# Reading a nanobody's interface with a bacterial porin

The target is a porin domain-containing protein from the bacterium *Hydrogenophilus*. Porins are barrel-shaped proteins that form pores in outer membranes. Every structure and binding effect described here is a computed estimate, and only experiments could confirm it.

Target sequence: MSVDDAGTMDAGGKKVEAGWSKAGDVRAWEVAAGFSPAEHWEIGVAWDREKDHASRERDRGGSLSVKWVPVQTDTGWSVGALFELGHRQWRSHATDEKDTYQTMSALGLATYRTNAHVIHLNVGVARDTQSDENTAVWGLGYEYELAETVALLAQYYGEEGSSPVRGVGVRWTVAEGMKVGVMVDRTTGRDRETAVALSWAWEF

The binder is a nanobody, a single antibody domain that usually grips its target with three loops. Residues are numbered sequentially along each chain shown.

Starting design: QVQLVETGGGLVQPGGSLRLSCTASGFTLSKRQVTWYRQAPGKQRELVAVILSKNNSTNYTDSVRGRFTISRDNTKNMVYLQMNSLKPEDTAVYYCNVYRLGSWGQGTQVTVSS

The predicted pose of the binder on its target:
């Protein structure tokens, strides 16, 4: 899911994640690793690459994140924050130009859990060194535990100045601590585009 | 809320000239990387020209190099594509986009025919 949860691993917990997506002529993949050095804290690194095969443009980068969830419950509300810094490179193979820039974001996170239902809320701001403008970002996520190993997912998210995205998906627990998922997302508005995303995660 | 609008398209004869304009509402183009794309009927959208954010460096695809010029006017918050020596193969809908903007404008039609 593109909407973040207000939750961390137990202290000493570790995870790795991988994802792939396709939207029209755009292909992307990402990998991430996370570690919880203490209760209520999670540190992550990620790397991703996105390529538009029609326009022959590529965008790739790495990021560092810190998640803090001081209020974390198994039932009811959990509340936290997520901070991220990134360094990215854009390149056009059509013109042989490239440019680098940095990104930063801060999100407030909330998650509500009751029985088989989970609701996620994200609200925050993002900024990059090209625009030098703050952009509001937001997200709403929903999970339904259809079975112990199967969750149904829905999300609706966006940022200031862009059309929102809506999506649905399924997540399967395929082994202890190991999950795979598929999401189908669609942008709203005039340039409607459907994306398919595959994900894999392992927590150990 | 944030919008990019392309204007300046039209019908011209081969060898003619047009100047396309890209305007923005809700944000400033002066520090932004701006790219012009075009899409002919039945073809994929292709990149045509780029102006970088940091130093206003410009570059072009080989098919338009020497004929097209991208430029920026920060006092008017505009980016232009000057198209000279137009050919029938330049016929397309032209779009501008700002790097990391999540949507496209309507574009402006350029038709080169006798």
């Amino acid at each position: 899911m593109s909407v973040d949860d207000a939750g961390t691993m137990d202290a000493g917990g570790k995870k790795v994640e991988a994802g792939w997506s396709k939207a029209g002529d755009v292909r992307a993949w990402e990998v991430a690793a996370g570690f919880s050095p203490a209760e209520h804290w999670e540190i992550g690194v990620a790397w991703d690459r996105e390529k538009d095969h029609a326009s022959r443009e590529r965008d790739r980068g790495g990021s560092l994140s810190v998640k803090w969830v001081p209020v974390q419950t198994d039932t009811g509300w959990s509340v936290g924050a997520l901070f991220e810094l990134g360094h990215r490179q854009w390149r056009s193979h059509a013109t042989d130009e490239k440019d680098t820039y940095q990104t930063m974001s801060a999100l407030g996170l909330a998650t509500y859990r009751t029985n088989a239902h989970v609701i996620h809320l994200n609200v925050g701001v993002a900024r990059d060194t090209q625009s030098d403008e703050n952009t509001a970002v937001w997200g709403l996520g929903y999970e339904y535990e259809l079975a112990e190993t199967v969750a149904l997912l829905a999300q609706y998210y966006g940022e200031e100045g862009s059309s929102p995205v809506r999506g649905v998906g399924v997540r399967w627990t395929v082994a202890e601590g190991m999950k795979v998922g598929v999401m189908v997302d669609r942008t709203t508005g005039r340039d409607r585009e459907t994306a398919v995303a595959l994900s894999w995660a392992w927590e150990f | 809320q944030v919008q990019l609008v392309e204007t300046g398209g039209g019908l011209v004869q081969p060898g003619g000239s047009l100047r396309l304009s890209c305007t923005a509402s809700g944000f400033t183009l002066s520090k932004r990387q701006v790219t012009w794309y075009r899409q002919a009927p039945g073809k994929q959208r292709e990149l045509v020209a780029v102006i970088l954010s940091k130093n206003n460096s410009t570059n072009y695809t080989d098919s338009v190099r020497g004929r097209f010029t991208i430029s920026r006017d920060n006092t008017k918050n505009m980016v232009y594509l000057q198209m000279n020596s137009l050919k029938p193969e330049d016929t397309a809908v032209y779009y501008c986009n700002v790097y990391r903007l999540g949507s496209w404008g309507q574009g402006t039609q350029v038709t080169v025919s006798s």

The starting design sits across several barrel strands and nearby loops. In the first loop, Lys31 forms a salt bridge with the target's Asp132, Arg32 packs against Ser131, and Gln33 lies on Trp90. In the second, Val50, Leu52 and Asn59 line up along Thr95, Glu97 and Asp99, while Lys54 pairs with Asp99. In the third, Tyr99 and Arg100 meet Tyr101. The framework helps too: Tyr37, Gln44 and Leu47 touch a patch that includes Ala54 and Glu57. The target's side is rich in acids, with two prominent aromatic residues, Trp90 and Tyr101.

1. Following S53Y/Y99F, in the second and third loops, how does the binder compare with the starting design in its predicted binding to the target? It is expected to bind comparably, so the starting design remains the best design so far. Ser53 only grazes the target's Asp99 and Gln130, and Tyr53 does little more at Thr129 and Gln130. Tyr99 hydrogen-bonds to Asp59 and Tyr101 and packs on both, as well as on Trp90. Phe99 loses the hydrogen bonds but still packs on Trp90 and Tyr101, and adds Gln130. Keeping an aromatic ring beside those aromatic residues may offset the lost hydrogen bonds.

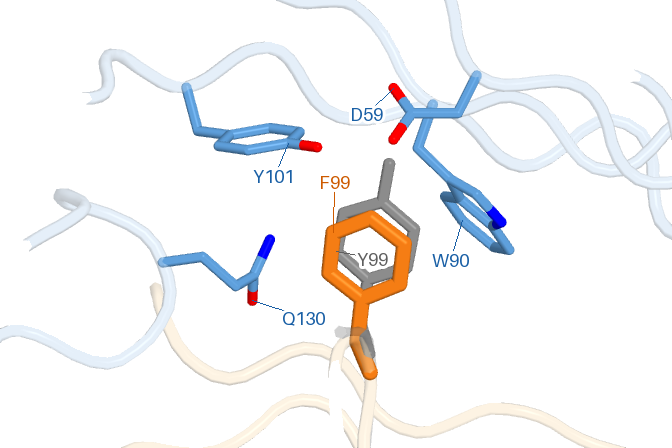
Y99F near the target's Asp59, Trp90, Tyr101 and Gln130, with the old side chain gray, the new one orange and the target's residues blue. In every panel, a dashed line is a polar contact in that particular model; the text follows the consensus of the predictions, so the two can differ.

2. Does K31Q/S57E/R100M, one replacement in each loop, give this binder better predicted affinity than the best design so far has? No, poorer predicted affinity, and the best design so far is kept. Lys31 has its salt bridge with the target's Asp132, Ser57 brushes Glu97, and Arg100 hydrogen-bonds to and packs on Tyr101 despite lying close to the like-charged Arg88. The new contacts can't be modelled reliably. One plausible reason for the drop is that two positive charges disappear opposite an acidic surface, though the three replacements can't be separated.

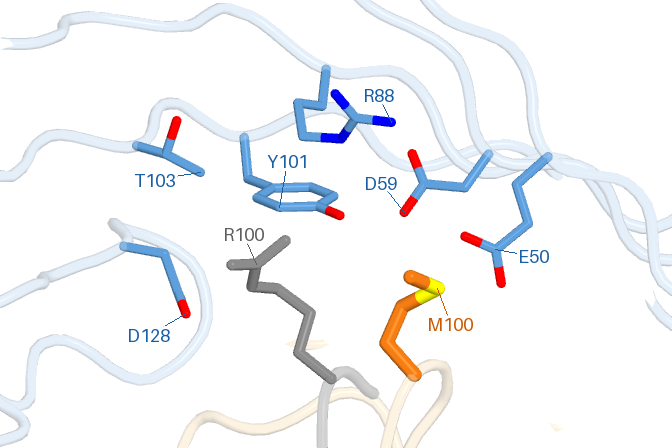
R100M near the target's Glu50, Asp59, Arg88, Tyr101, Thr103 and Asp128.

3. Estimate whether Q33N/R100K, in the first and third loops, improves, impairs or maintains predicted binding. It likely impairs it, so the best design so far stands. Gln33 packs on the target's Trp90, and Arg100 hydrogen-bonds to and packs on Tyr101. Where the replacements settle is uncertain. Both are conservative: Asn33 is a shorter version of glutamine, and Lys100 keeps the positive charge. Perhaps charge alone doesn't replace what arginine does beside Tyr101, but the shorter Asn33 could equally be responsible.

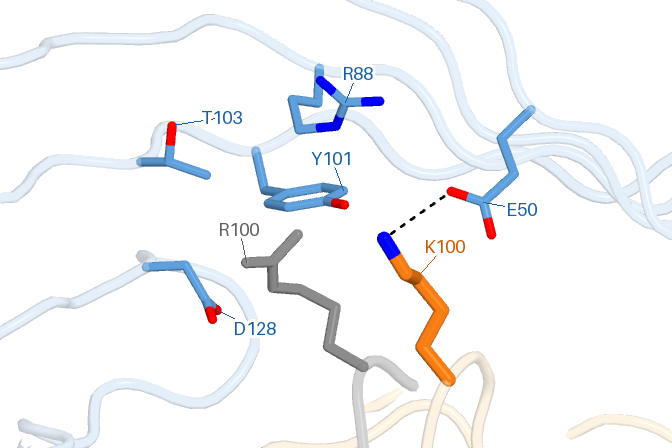
R100K near the target's Glu50, Arg88, Tyr101, Thr103 and Asp128.

4. Which better describes the R32D/L52F variant, with replacements in the first and second loops: a predicted stronger binder than the best design so far, or a weaker one? A much weaker one by prediction, and it is set aside. Arg32 packs on the target's Ser131, and Leu52 packs on Glu97 and Asp99. No trustworthy contacts emerge for Asp32 or Phe52. Asp32 puts a negative charge where a positive one had been, close to the target's acids, which may repel it. How much Phe52 contributes is unknown.

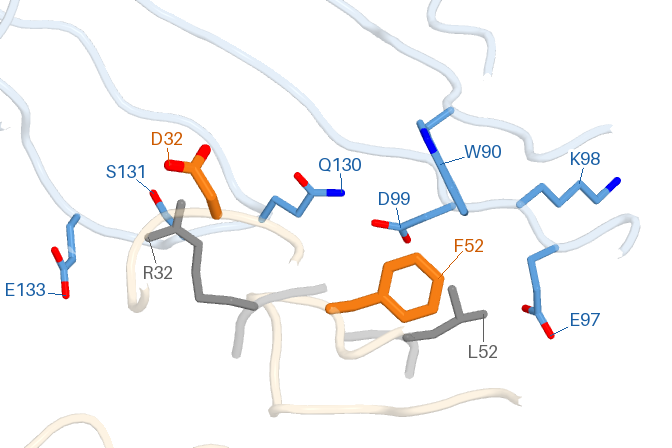
L52F and R32D near the target's Trp90, Glu97, Lys98, Asp99, Gln130, Ser131 and Glu133.

5. Could K31I/Y99S, in the first and third loops, cost the binder some of its predicted grip on the target? Yes, the grip is expected to loosen greatly, and the best design so far is unchanged. Lys31 pairs with the target's Asp132, while Tyr99 reaches Asp59, Trp90 and Tyr101. Ile31 has no charge to offer Asp132, and Ser99 is too small to fill a tyrosine's place. Losing the charge, the ring or both could account for the fall, although the new arrangement isn't predicted clearly.

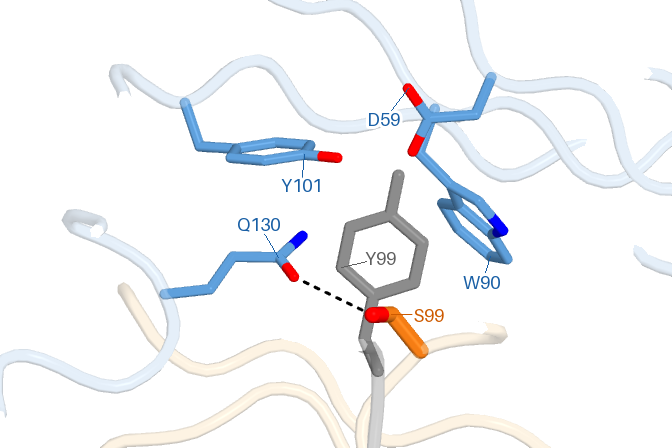
Y99S near the target's Asp59, Trp90, Tyr101 and Gln130.

6. How would predicted binding shift if the binder took on R32Q/K54L, in the first and second loops? It would probably weaken greatly, so neither replacement is carried forward. Arg32 packs on the target's Ser131. Lys54 does more: it forms a salt bridge with Asp99 and hydrogen-bonds to both the side chain and the backbone of Thr100. The fate of the new side chains is unclear, but neither carries a charge, and Leu54 cannot form a salt bridge with Asp99. That loss is a likely contributor.

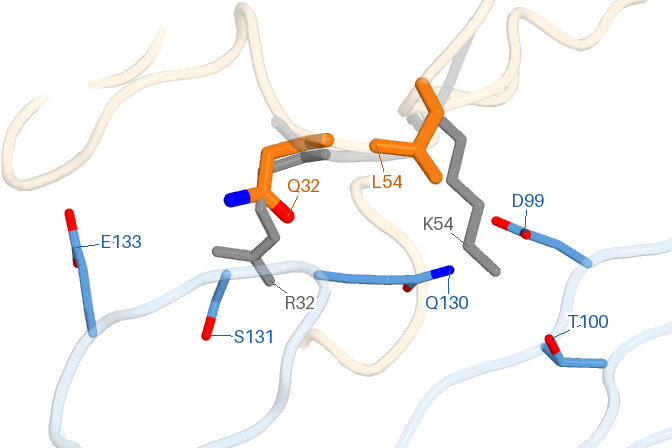
R32Q and K54L near the target's Asp99, Thr100, Gln130, Ser131 and Glu133.

7. Following F27T/T28S, at the start of the first loop, how does the binder compare with the best design so far in its predicted binding? It is expected to bind comparably, and the best design so far stays in place. Phe27 and Thr28 both lie at the edge, just touching the target's Glu133. Thr27 does the same, and Ser28 has no lasting contact. With so little at stake here, a small effect is unsurprising.

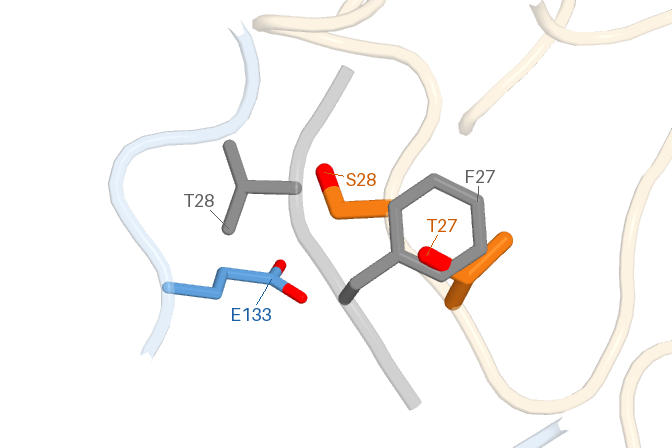
F27T and T28S near the target's Glu133.

8. Does Q33K/G102R, in the first and third loops, give this binder better predicted affinity than the best design so far has? Yes, better predicted affinity, and both replacements are carried forward. Gln33 packs on the target's Trp90; Lys33 does too, and also reaches Gln130. Gly102 hardly meets Ser162, whereas Arg102 packs on it and hydrogen-bonds to it through its own backbone. Meanwhile, Arg100 loses its contacts with Tyr101. The wider contact of two longer side chains may outweigh that loss, but the gain can't be assigned to either one.

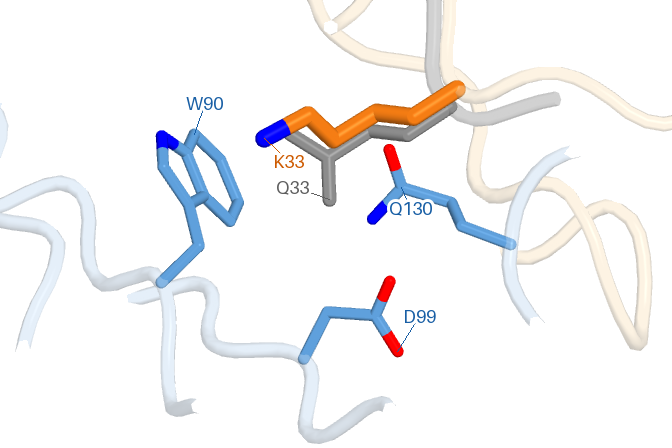
Q33K near the target's Trp90, Asp99 and Gln130.

9. Estimate whether L101T/R102I, neighbours in the third loop, improves, impairs or maintains predicted binding. It likely maintains it, so Leu101 and Arg102 stay. Leu101 only skims the target's Gly161 and Ser162, and Thr101 has no steady contact. Arg102 packs on Ser162 and hydrogen-bonds to it through its backbone, while Ile102 merely grazes it. The interface seems to lose little that matters when these contacts fade.

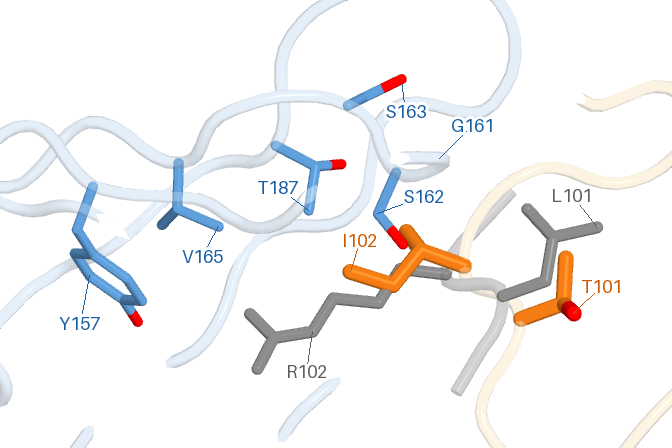
R102I and L101T near the target's Tyr157, Gly161, Ser162, Ser163, Val165 and Thr187.

10. Which better describes the V50F/S57D/N59D variant, with all three replacements in the second loop: a predicted stronger binder than the best design so far, or a weaker one? A much weaker one by prediction, and the best design so far holds its place. Val50 packs on the target's Trp90 and Glu97. Ser57 just reaches Glu97, while Asn59 hydrogen-bonds to Glu97 and to the backbone of Thr95. The new contacts can't be stated with confidence. Two added negative charges near Glu97 may be repelled, though the bulk of Phe50 could also matter.

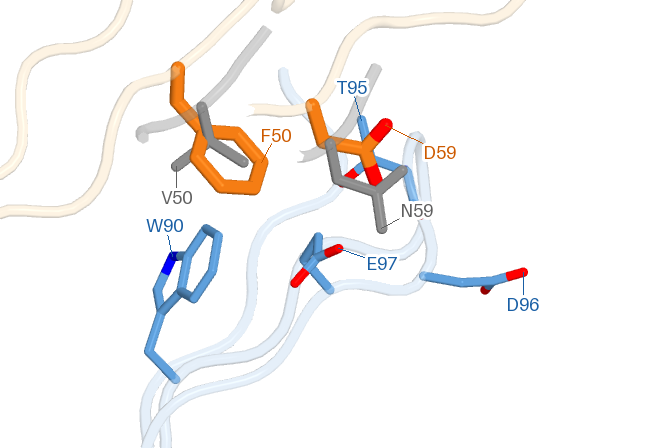
N59D and V50F near the target's Trp90, Thr95, Asp96 and Glu97.

11. Could L52Y/S103G, in the second and third loops, cost the binder some of its predicted grip on the target? Yes, the grip is expected to loosen greatly, and both replacements are dropped. Leu52 packs on the target's Glu97 and Asp99, whereas Ser103 has only a faint contact with Ser163. The altered interface is not resolved well enough to describe. Tyr52 is much larger than leucine and may not fit the same space, but Gly103 came with it, so the cause stays open.

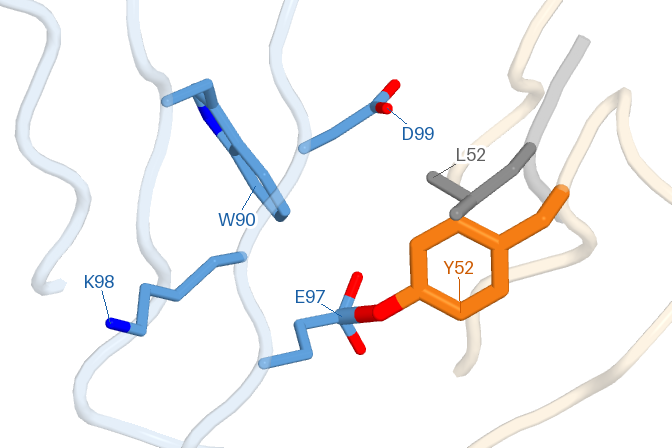
L52Y near the target's Trp90, Glu97, Lys98 and Asp99.

12. How would predicted binding shift if the binder took on K33L/Y99H, in the first and third loops? It would probably strengthen, and the variant becomes the best design so far. Lys33 packs on the target's Trp90 and Gln130; Leu33 keeps both and adds Asp99. Tyr99 now packs on Tyr101, Asp128 and Gln130, while His99 packs on Trp90, Tyr101 and Gln130 and hydrogen-bonds to Asp59 and Gln130. Arg100 also packs on Tyr101 again. Nonpolar Leu33 may suit the face of Trp90 better than a charged lysine, but the two replacements share the credit.

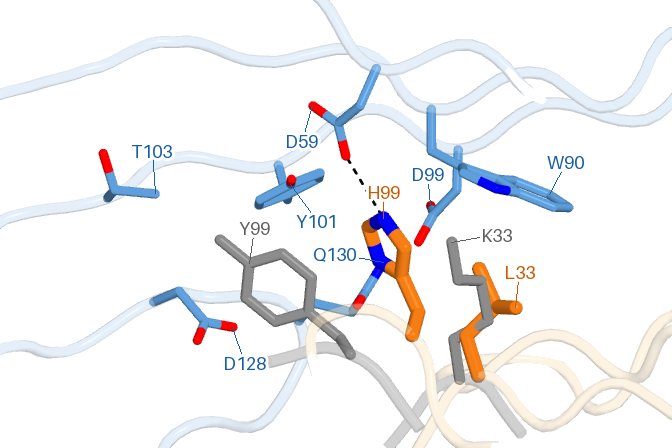
Y99H and K33L near the target's Asp59, Trp90, Asp99, Tyr101, Thr103, Asp128 and Gln130.

13. Following K31N/R32L/V50M, in the first and second loops, how does the binder compare with the best design so far in its predicted binding? It is expected to bind far worse, so Lys31, Arg32 and Val50 remain. In this design Lys31 only skims the target's Gln130 and Ser131. Arg32 packs on Ser131 and forms a salt bridge with Glu133, and Val50 packs on Trp90, Thr95 and Glu97. No firm picture of the replacements is available. Leu32 cannot keep the salt bridge, which may be part of the cost, alongside any effect of the longer Met50.

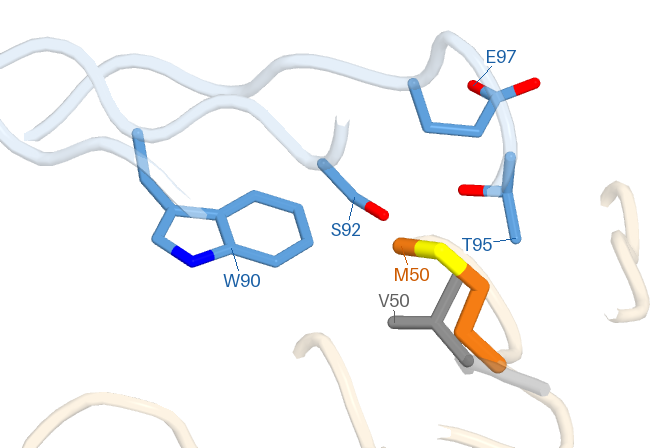
V50M near the target's Trp90, Ser92, Thr95 and Glu97.

14. Does S53G/S57E/H99L, two replacements in the second loop and one in the third, give this binder better predicted affinity than the best design so far has? Yes, better predicted affinity, and all three are carried forward. Ser53 packs on the target's Gln130, but Gly53 has no steady contact. Glu57 sits near the like-charged Glu97, which should not help by itself. Leu99 gives up histidine's hydrogen bonds to Asp59 and Gln130 yet still packs on Trp90, Tyr101 and Gln130. Arg32 also loses its salt bridge with Glu133. The contacts don't fully explain the gain; a nonpolar side chain suiting the two aromatic residues is one possibility.

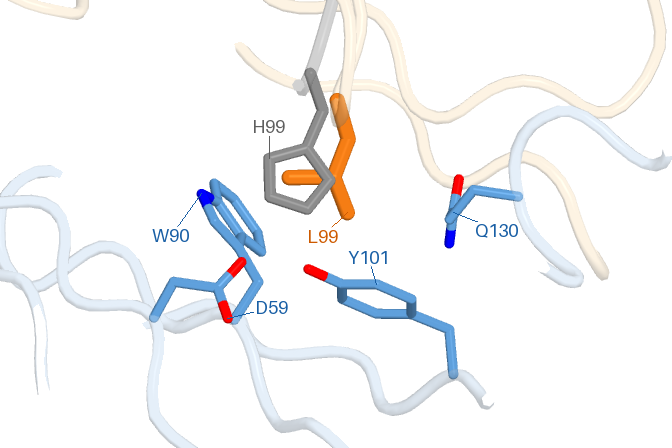
H99L near the target's Asp59, Trp90, Tyr101 and Gln130.

15. Estimate whether L99N/R102Y, in the third loop, improves, impairs or maintains predicted binding. It likely impairs it, and the best design so far is retained. Leu99 packs on the target's Trp90, Tyr101 and Gln130. Asn99 hydrogen-bonds to Gln130 and packs on it and on Trp90, but loses Tyr101. Arg102 barely meets Glu159, and Tyr102 has equally slight contacts with Glu50 and Asp191. Lys31 even regains its salt bridge with Asp132, so the contact count alone would mislead. Polar Asn99 may simply suit its aromatic neighbours less well than leucine.

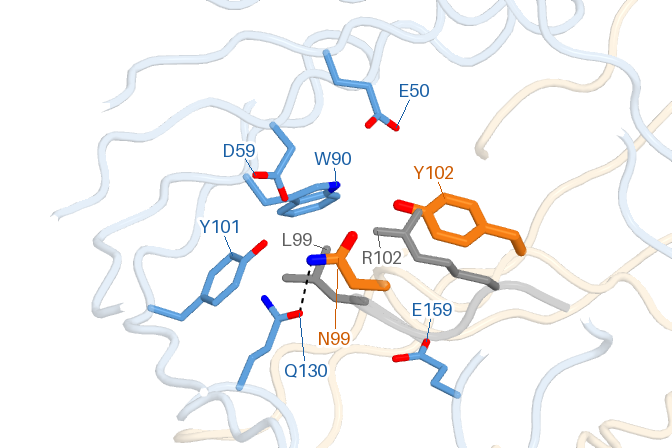
L99N and R102Y near the target's Glu50, Asp59, Trp90, Tyr101, Gln130 and Glu159.

16. Which better describes the L52N/R100S variant, with replacements in the second and third loops: a predicted stronger binder than the best design so far, or a weaker one? A much weaker one by prediction, and neither replacement is kept. Leu52 packs on the target's Glu97 and Asp99; Asn52 hydrogen-bonds to Glu97 and packs on it, but loses Asp99. Arg100 forms a salt bridge with Asp128 and both hydrogen-bonds to and packs on Tyr101. Ser100 keeps only a hydrogen bond to Asp128. Losing arginine's charge and size is a likely part of the cost, with Asn52 possibly adding to it.

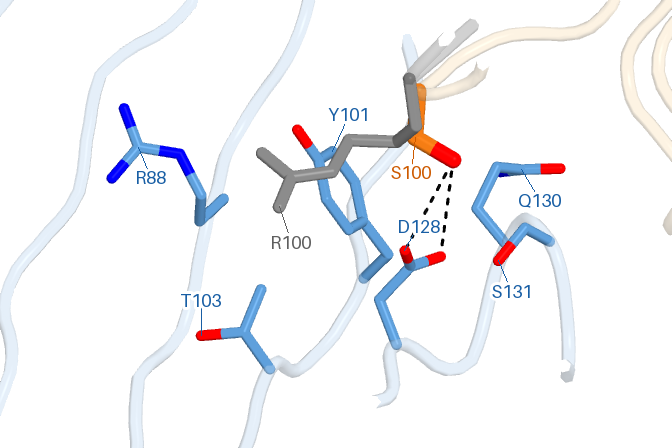
R100S near the target's Arg88, Tyr101, Thr103, Asp128, Gln130 and Ser131.

The overall best is therefore the variant that brought in S53G/S57E/H99L. Compared with the starting design it carries Q33L/S53G/S57E/Y99L/G102R, and its predicted binding is far better.

Overall best design: QVQLVETGGGLVQPGGSLRLSCTASGFTLSKRLVTWYRQAPGKQRELVAVILGKNNETNYTDSVRGRFTISRDNTKNMVYLQMNSLKPEDTAVYYCNVLRLRSWGQGTQVTVSS

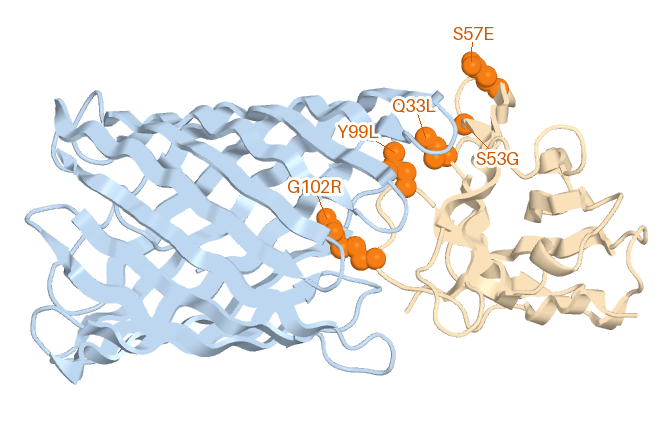
The whole final complex, with the target pale blue, the binder pale orange and the side chains that differ from the start shown as orange spheres.

What does this target want from a binder? The predictions favor nonpolar side chains facing Trp90 and Tyr101. Leucine at 33 and 99 belongs to the overall best design, though each arrived with other replacements. At 99, tyrosine and phenylalanine look about equal, while small or polar serine and asparagine appear only in poorer variants.

Around that center, the predictions favor positive charge facing the target's acids. Arg100 deserves most protection: methionine, lysine and serine all accompany losses there. Arg32 and Lys54 also look worth keeping, and Lys31 perhaps, though its contacts vary between designs. In the second loop, compact Val50 and Leu52 are favored, since every replacement tried at either position falls in a much weaker variant. Asn59, which bonds to Glu97 and Thr95, is best left alone. None of these effects was isolated from its companions.

Tyr37, Gln44 and Leu47 appear to support the edge of the interface, but were never varied. Positions 27, 28 and 101 look tolerant, and at 102 arginine and isoleucine seem interchangeable. The main things to avoid are lost positive charge near the acids, bulk at 50 and 52, and probably new negative charge at 32 or 59. Position 57 is a caution against making that a blanket rule: Glu57 appears in both a poorer variant and the overall best.